# Side-chain swaps in a nanobody against a Flavobacteriaceae lipocalin

The target is a lipocalin family protein from Flavobacteriaceae, shown here as a sequence that may cover just one domain. The site lies mostly on its strands, with some loop residues, and is rich in tyrosines and other nonpolar side chains.

Target sequence: MKTLKLITLSLLFSITFFSCESDDDSSSSEPTTQELLAHKWFIKSVKPVGNPVHVNNDCEATSYYDFKSDGTFITDTFYINSVTNECLSGGYYEGTYTLLDNNETIHVTLGSVSGNYTITAISTSELILTAPGEFVFFR

Starting nanobody: QVQLVESGGGLVQAGGSLRLSCAASGSNLSNYPTGWYRQAPGKQRELVAAIYPAGLIAYADSVKGRFTLSRDNAKNTVYLQMNSLKPEDTAVYYCNVAEKQQYWGQGTQVTVSS

All structures and binding effects here come from computer prediction, not laboratory experiments. Numbering runs sequentially along each chain, without an antibody scheme. Each trial makes swaps in the binder's best design so far, called the parent sequence.

## Trial 1: Ala58Thr and Tyr59Arg

Compared with the parent sequence, Ala58Thr with Tyr59Arg produces much looser predicted binding. In the parent's CDR2, Ala58 rests against target Val113 and Ser114, while Tyr59 forms a backbone-to-backbone hydrogen bond with Ser114. The variant has no reliable pose, so the cause is unclear.

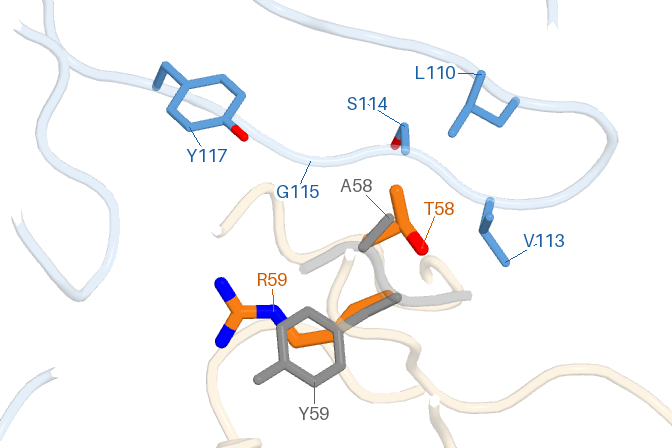
Ala58Thr and Tyr59Arg near target Val113 and Ser114, with old side chains gray, new ones orange and target residues blue. Dashes in these pictures mark polar contacts in a single prediction; some don't hold up in repeat predictions, and the text doesn't count them.

## Trial 2: Asn31Lys and Ala54Ile

With Asn31Lys and Ala54Ile, the binder is predicted to underperform the parent badly. Asn31 in CDR1 lies against target Tyr79, and Ala54 in CDR2 grazes target Ile43, Val46, Tyr65, Thr77 and Phe135. Isoleucine might overfill that space, but no dependable pose emerges to check this.

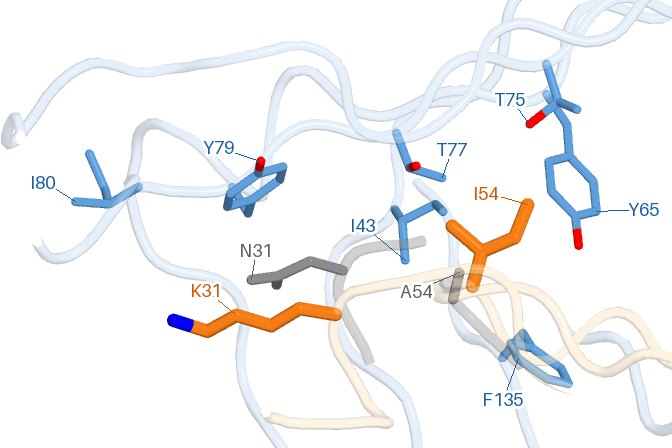
Ala54Ile and Asn31Lys with target Ile43, Tyr65, Tyr79 and Phe135.

## Trial 3: Pro53Gln and Ile57Tyr

The Pro53Gln, Ile57Tyr form performs worse than the parent in the prediction. In CDR2, Gln53 keeps proline's contact with target Thr77 and adds a hydrogen bond to it. Tyr57 still touches target Pro132 but loses isoleucine's backbone hydrogen bond to target Tyr117. That loss, or giving up proline's rigidity, may outweigh the new bond.

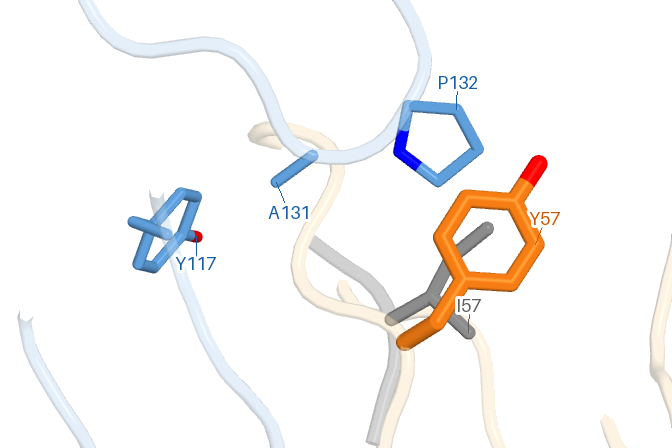
Ile57Tyr beside target Tyr117 and Pro132.

## Trial 4: Tyr32Arg and Ala98Leu

With Tyr32Arg and Ala98Leu, the modelled interaction is severely undermined. Tyr32 in CDR1 contacts target Tyr79 and Gly90 and hydrogen-bonds to Tyr79, whereas arginine retains only the packing against Tyr79. In CDR3, Ala98 skims target Gly90 and Tyr93, and leucine settles against Tyr93. A flexible, charged chain may be a poor substitute for the ring at 32.

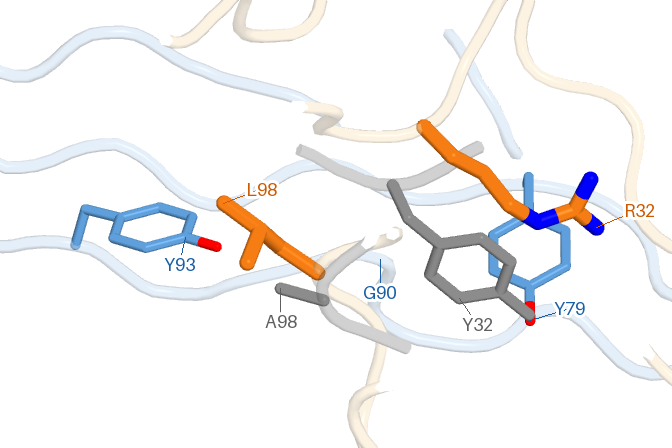
Tyr32Arg and Ala98Leu near target Tyr79, Gly90 and Tyr93.

## Trial 5: Tyr32Ile and Leu56Thr

Tyr32Ile with Leu56Thr produces far looser predicted binding than the parent, and no trustworthy pose. Position 32 again loses its ring. In CDR2, Leu56 normally nestles against target Tyr65 and Tyr117, aromatic neighbours that a shorter, more polar threonine may cover poorly.

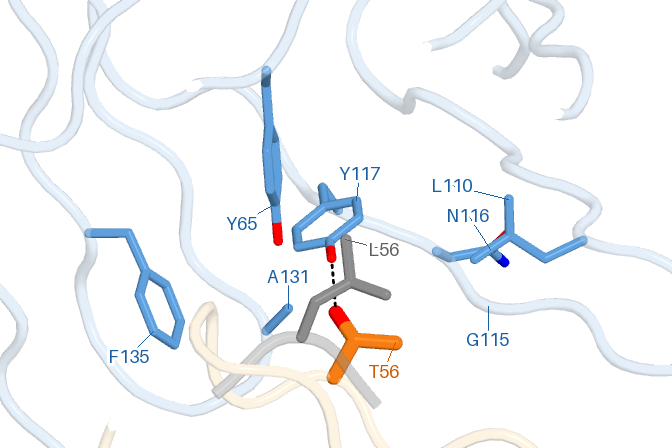
Leu56Thr near target Tyr65 and Tyr117.

## Trial 6: Tyr52Phe and Gly55Asp

Carrying Tyr52Phe and Gly55Asp, the binder is expected to underperform the parent. In CDR2, Phe52 keeps tyrosine's contacts with target Tyr93 and Leu110 and adds Val113. Asp55 meets target Pro48 and Phe135, where glycine only brushed Phe135.

The backbones of binder Pro53 and Ala54 gain hydrogen bonds to target Tyr65 and Tyr117, respectively, while Tyr32 loses its bond to target Tyr79. Placing a charge against nonpolar residues may cost more than the added contacts repay.

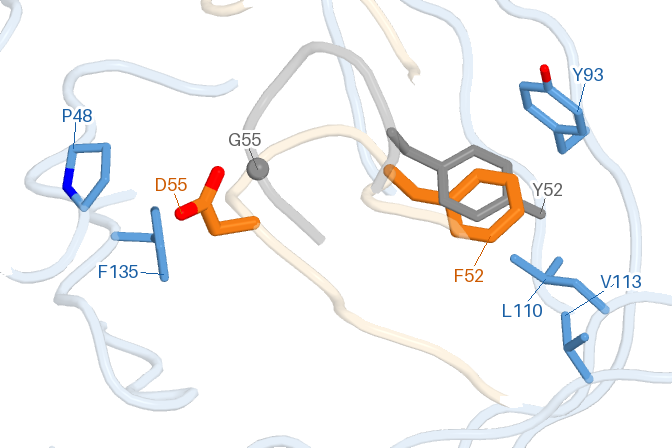
Tyr52Phe and Gly55Asp with target Pro48, Tyr93, Leu110 and Phe135.

## Trial 7: Asn31Val and Tyr52Leu

The Asn31Val, Tyr52Leu form is predicted to perform far worse than the parent. Val31 stays against target Tyr79 and gains a backbone hydrogen bond to it. Leu52 holds target Leu110 but loses Tyr93, suggesting that a ring spans them better.

Some new packing appears elsewhere, but binder Tyr32 loses its hydrogen bond to target Tyr79 and its contact with Gly90. Framework Arg71 also loses its backbone bond to target Asn51.

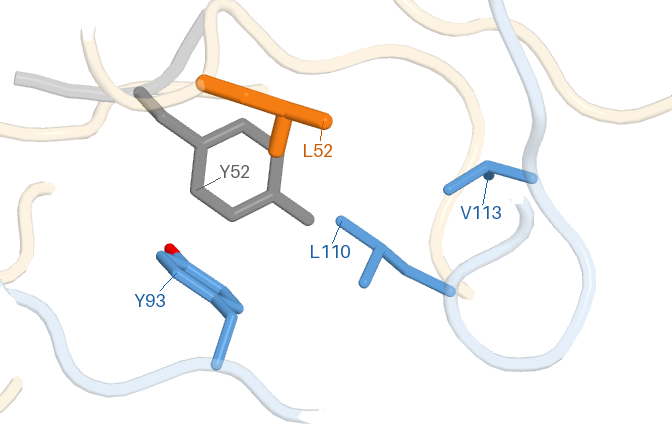
Tyr52Leu near target Tyr93, Leu110 and Val113.

## Trial 8: Pro53Arg and Gly55Leu

Pro53Arg and Gly55Leu together strongly undermine the computed interaction. Both put large side chains into CDR2, where compact residues lay by target Thr77 and Phe135. Crowding is plausible, although the variant's pose is too uncertain to show it.

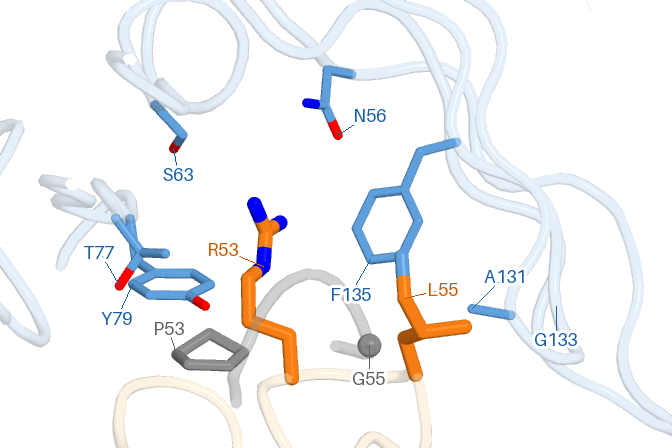
Pro53Arg and Gly55Leu near target Thr77 and Phe135.

## Trial 9: Gly55Ser and Ala58Leu

Compared with the parent, Gly55Ser with Ala58Leu produces much tighter predicted binding. Ser55 turns glycine's glancing contact into packing against target Pro48 and Phe135, as aspartate did, but without a charge. Leu58 keeps alanine's contacts with target Val113 and Ser114 and reaches Leu110, probably burying more nonpolar surface. Neither swap can be credited alone, and both enter the parent sequence.

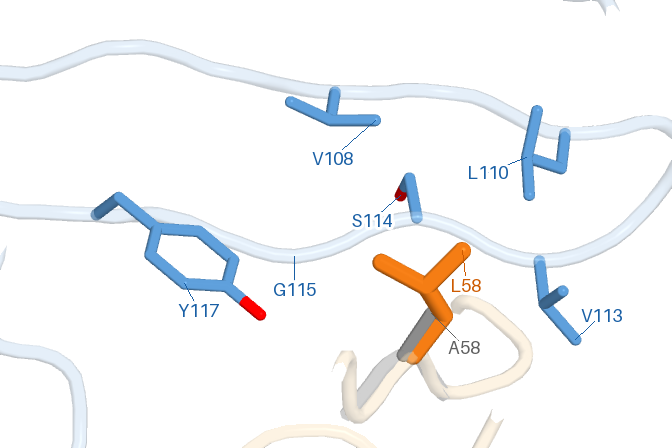
Ala58Leu beside target Leu110, Val113 and Ser114.

## Trial 10: Pro33Ala and Tyr52His

With Pro33Ala and Tyr52His, the binder is predicted to fall far short of the new parent. Pro33 in CDR1 and Tyr52 both lean on target Tyr93, and Tyr52 also covers target Leu110. Histidine's smaller, more polar ring may suit that surface poorly, but no credible pose is available to confirm it.

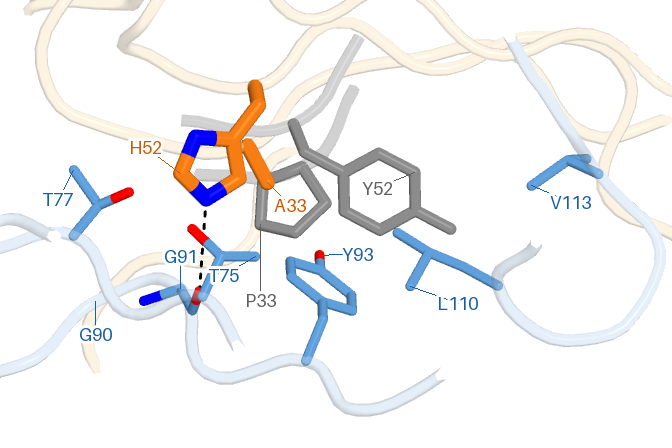
Tyr52His and Pro33Ala near target Tyr93 and Leu110.

## Trial 11: Asn31Ser and Ser55Arg

The Asn31Ser, Ser55Arg form performs far worse than the parent in the prediction. Ser31 preserves the contact with target Tyr79. Arg55 keeps target Phe135 but trades Pro48 for Val46, and framework Arg71 and Asn73 lose their backbone hydrogen bonds to target Asn51. The long, charged side chain may push the binder away from that target loop.

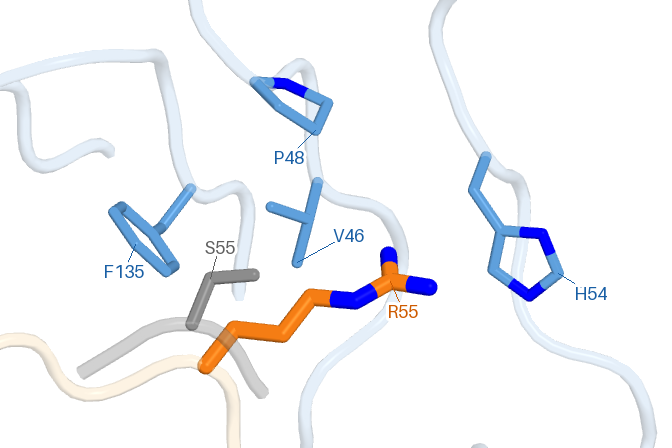
Ser55Arg with target Val46, Pro48 and Phe135.

## Trial 12: Pro33Val and Leu58Tyr

With Pro33Val and Leu58Tyr, the predicted interaction is greatly undermined, and the pose becomes uncertain. Valine replaces the proline against target Tyr93. Tyrosine may be too bulky for leucine's place among target Leu110, Val113 and Ser114, though either swap could be responsible.

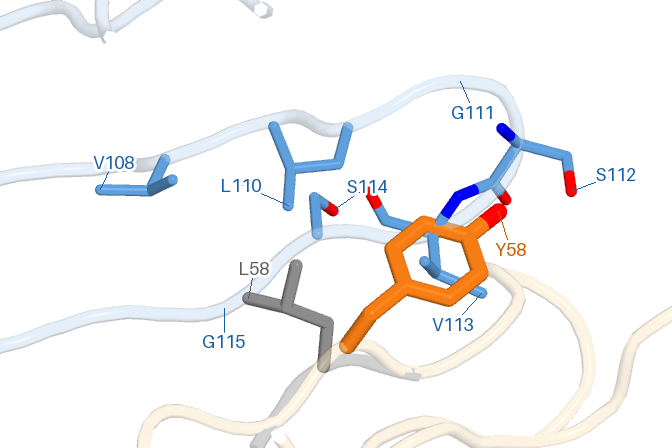
Leu58Tyr, laid onto the parent's pose, near target Leu110, Val113 and Ser114.

## Trial 13: Tyr32Phe and Pro33Ala

Tyr32Phe with Pro33Ala produces tighter predicted binding than the parent. Phe32 gives up the hydrogen bond to target Tyr79 but keeps the packing, and it regains the Gly90 contact that this parent lacks. The ring therefore seems to matter more than its hydroxyl.

Ala33 touches target Tyr93 as proline did. Its acceptance here suggests that His52 was the main problem in trial 10. Both swaps join the parent sequence.

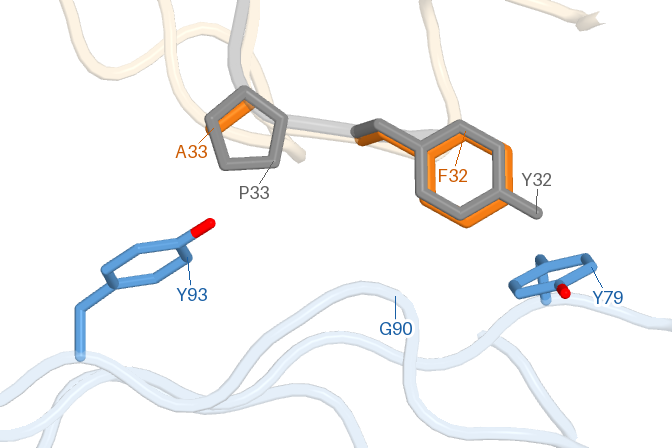
Tyr32Phe and Pro33Ala against target Tyr79, Gly90 and Tyr93.

## Trial 14: Leu56Met and Leu58Ile

Given Leu56Met and Leu58Ile, the binder is expected to underperform the parent by a wide margin. In this parent, Leu56 contacts target Tyr65, Phe73 and Tyr117, while Leu58 contacts target Val108, Leu110, Val113 and Ser114. The variant has no reliable pose although both replacements are nonpolar, which suggests that shape matters at one or both positions.

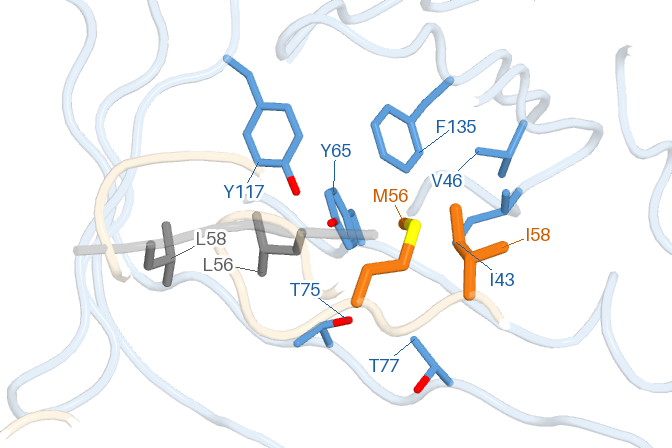
Leu56Met and Leu58Ile with target Tyr65, Tyr117 and Phe135.

## Trial 15: Asn31Leu and Leu56Trp

The Asn31Leu, Leu56Trp form is predicted to perform far worse than the parent, with no dependable pose. Leucine replaces the polar asparagine beside target Tyr79. Tryptophan may be too large for the space among target Tyr65, Phe73 and Tyr117.

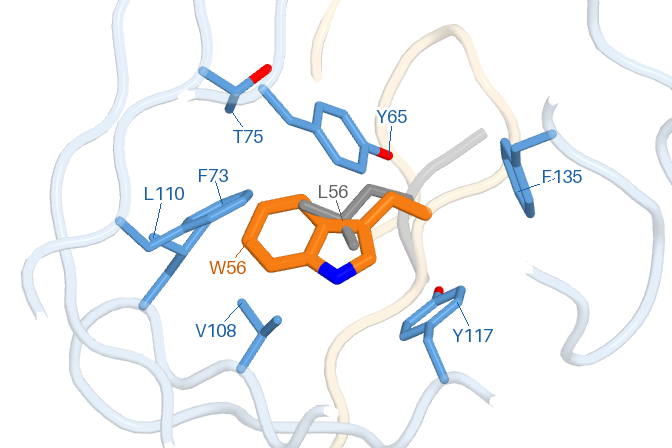
Leu56Trp, laid onto the parent's pose, among target Tyr65, Phe73 and Tyr117.

## The final design

The best design comes from trial 13 and carries Tyr32Phe, Pro33Ala, Gly55Ser and Ala58Leu. Its predicted binding is far stronger than the starting nanobody's, and its interface is modelled with confidence.

Final sequence: QVQLVESGGGLVQAGGSLRLSCAASGSNLSNFATGWYRQAPGKQRELVAAIYPASLILYADSVKGRFTLSRDNAKNTVYLQMNSLKPEDTAVYYCNVAEKQQYWGQGTQVTVSS

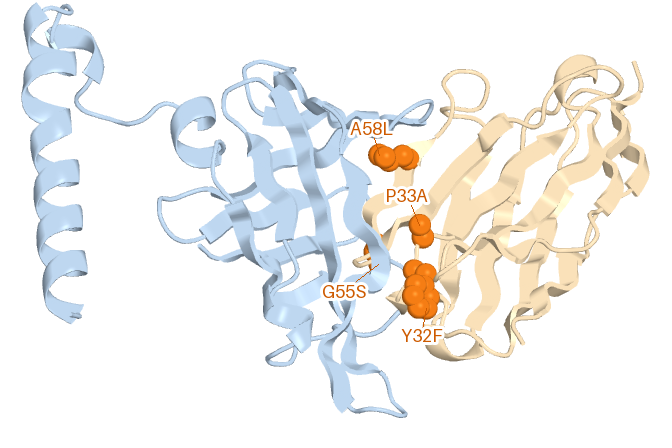
The final complex, with the target pale blue, the binder pale orange and side chains that differ from the start as orange spheres.

## What this target wants from a binder

The predictions favor an interface centred on CDR2. They favor leucine at binder position 56, among target Tyr65, Phe73 and Tyr117, and at 58, against target Val108, Leu110, Val113 and Ser114. Tyr52 bridges target Tyr93 and Leu110, while positions 53 to 55 stay compact, with neutral Ser55 beside target Pro48 and Phe135.

In CDR1, they favor Asn31 and an aromatic ring at 32 against target Tyr79, with small Ala33 on target Tyr93. Backbone hydrogen bonds are worth preserving from binder Ile57 to target Tyr117, from Tyr59 to target Ser114, and from Arg71 and Asn73 to target Asn51.

The predictions disfavor charge or bulk at 55, loss of the ring at 32, and replacing Tyr52 or either of those leucines, even with similar residues. Because every trial pairs two swaps, these single-position preferences remain inferences.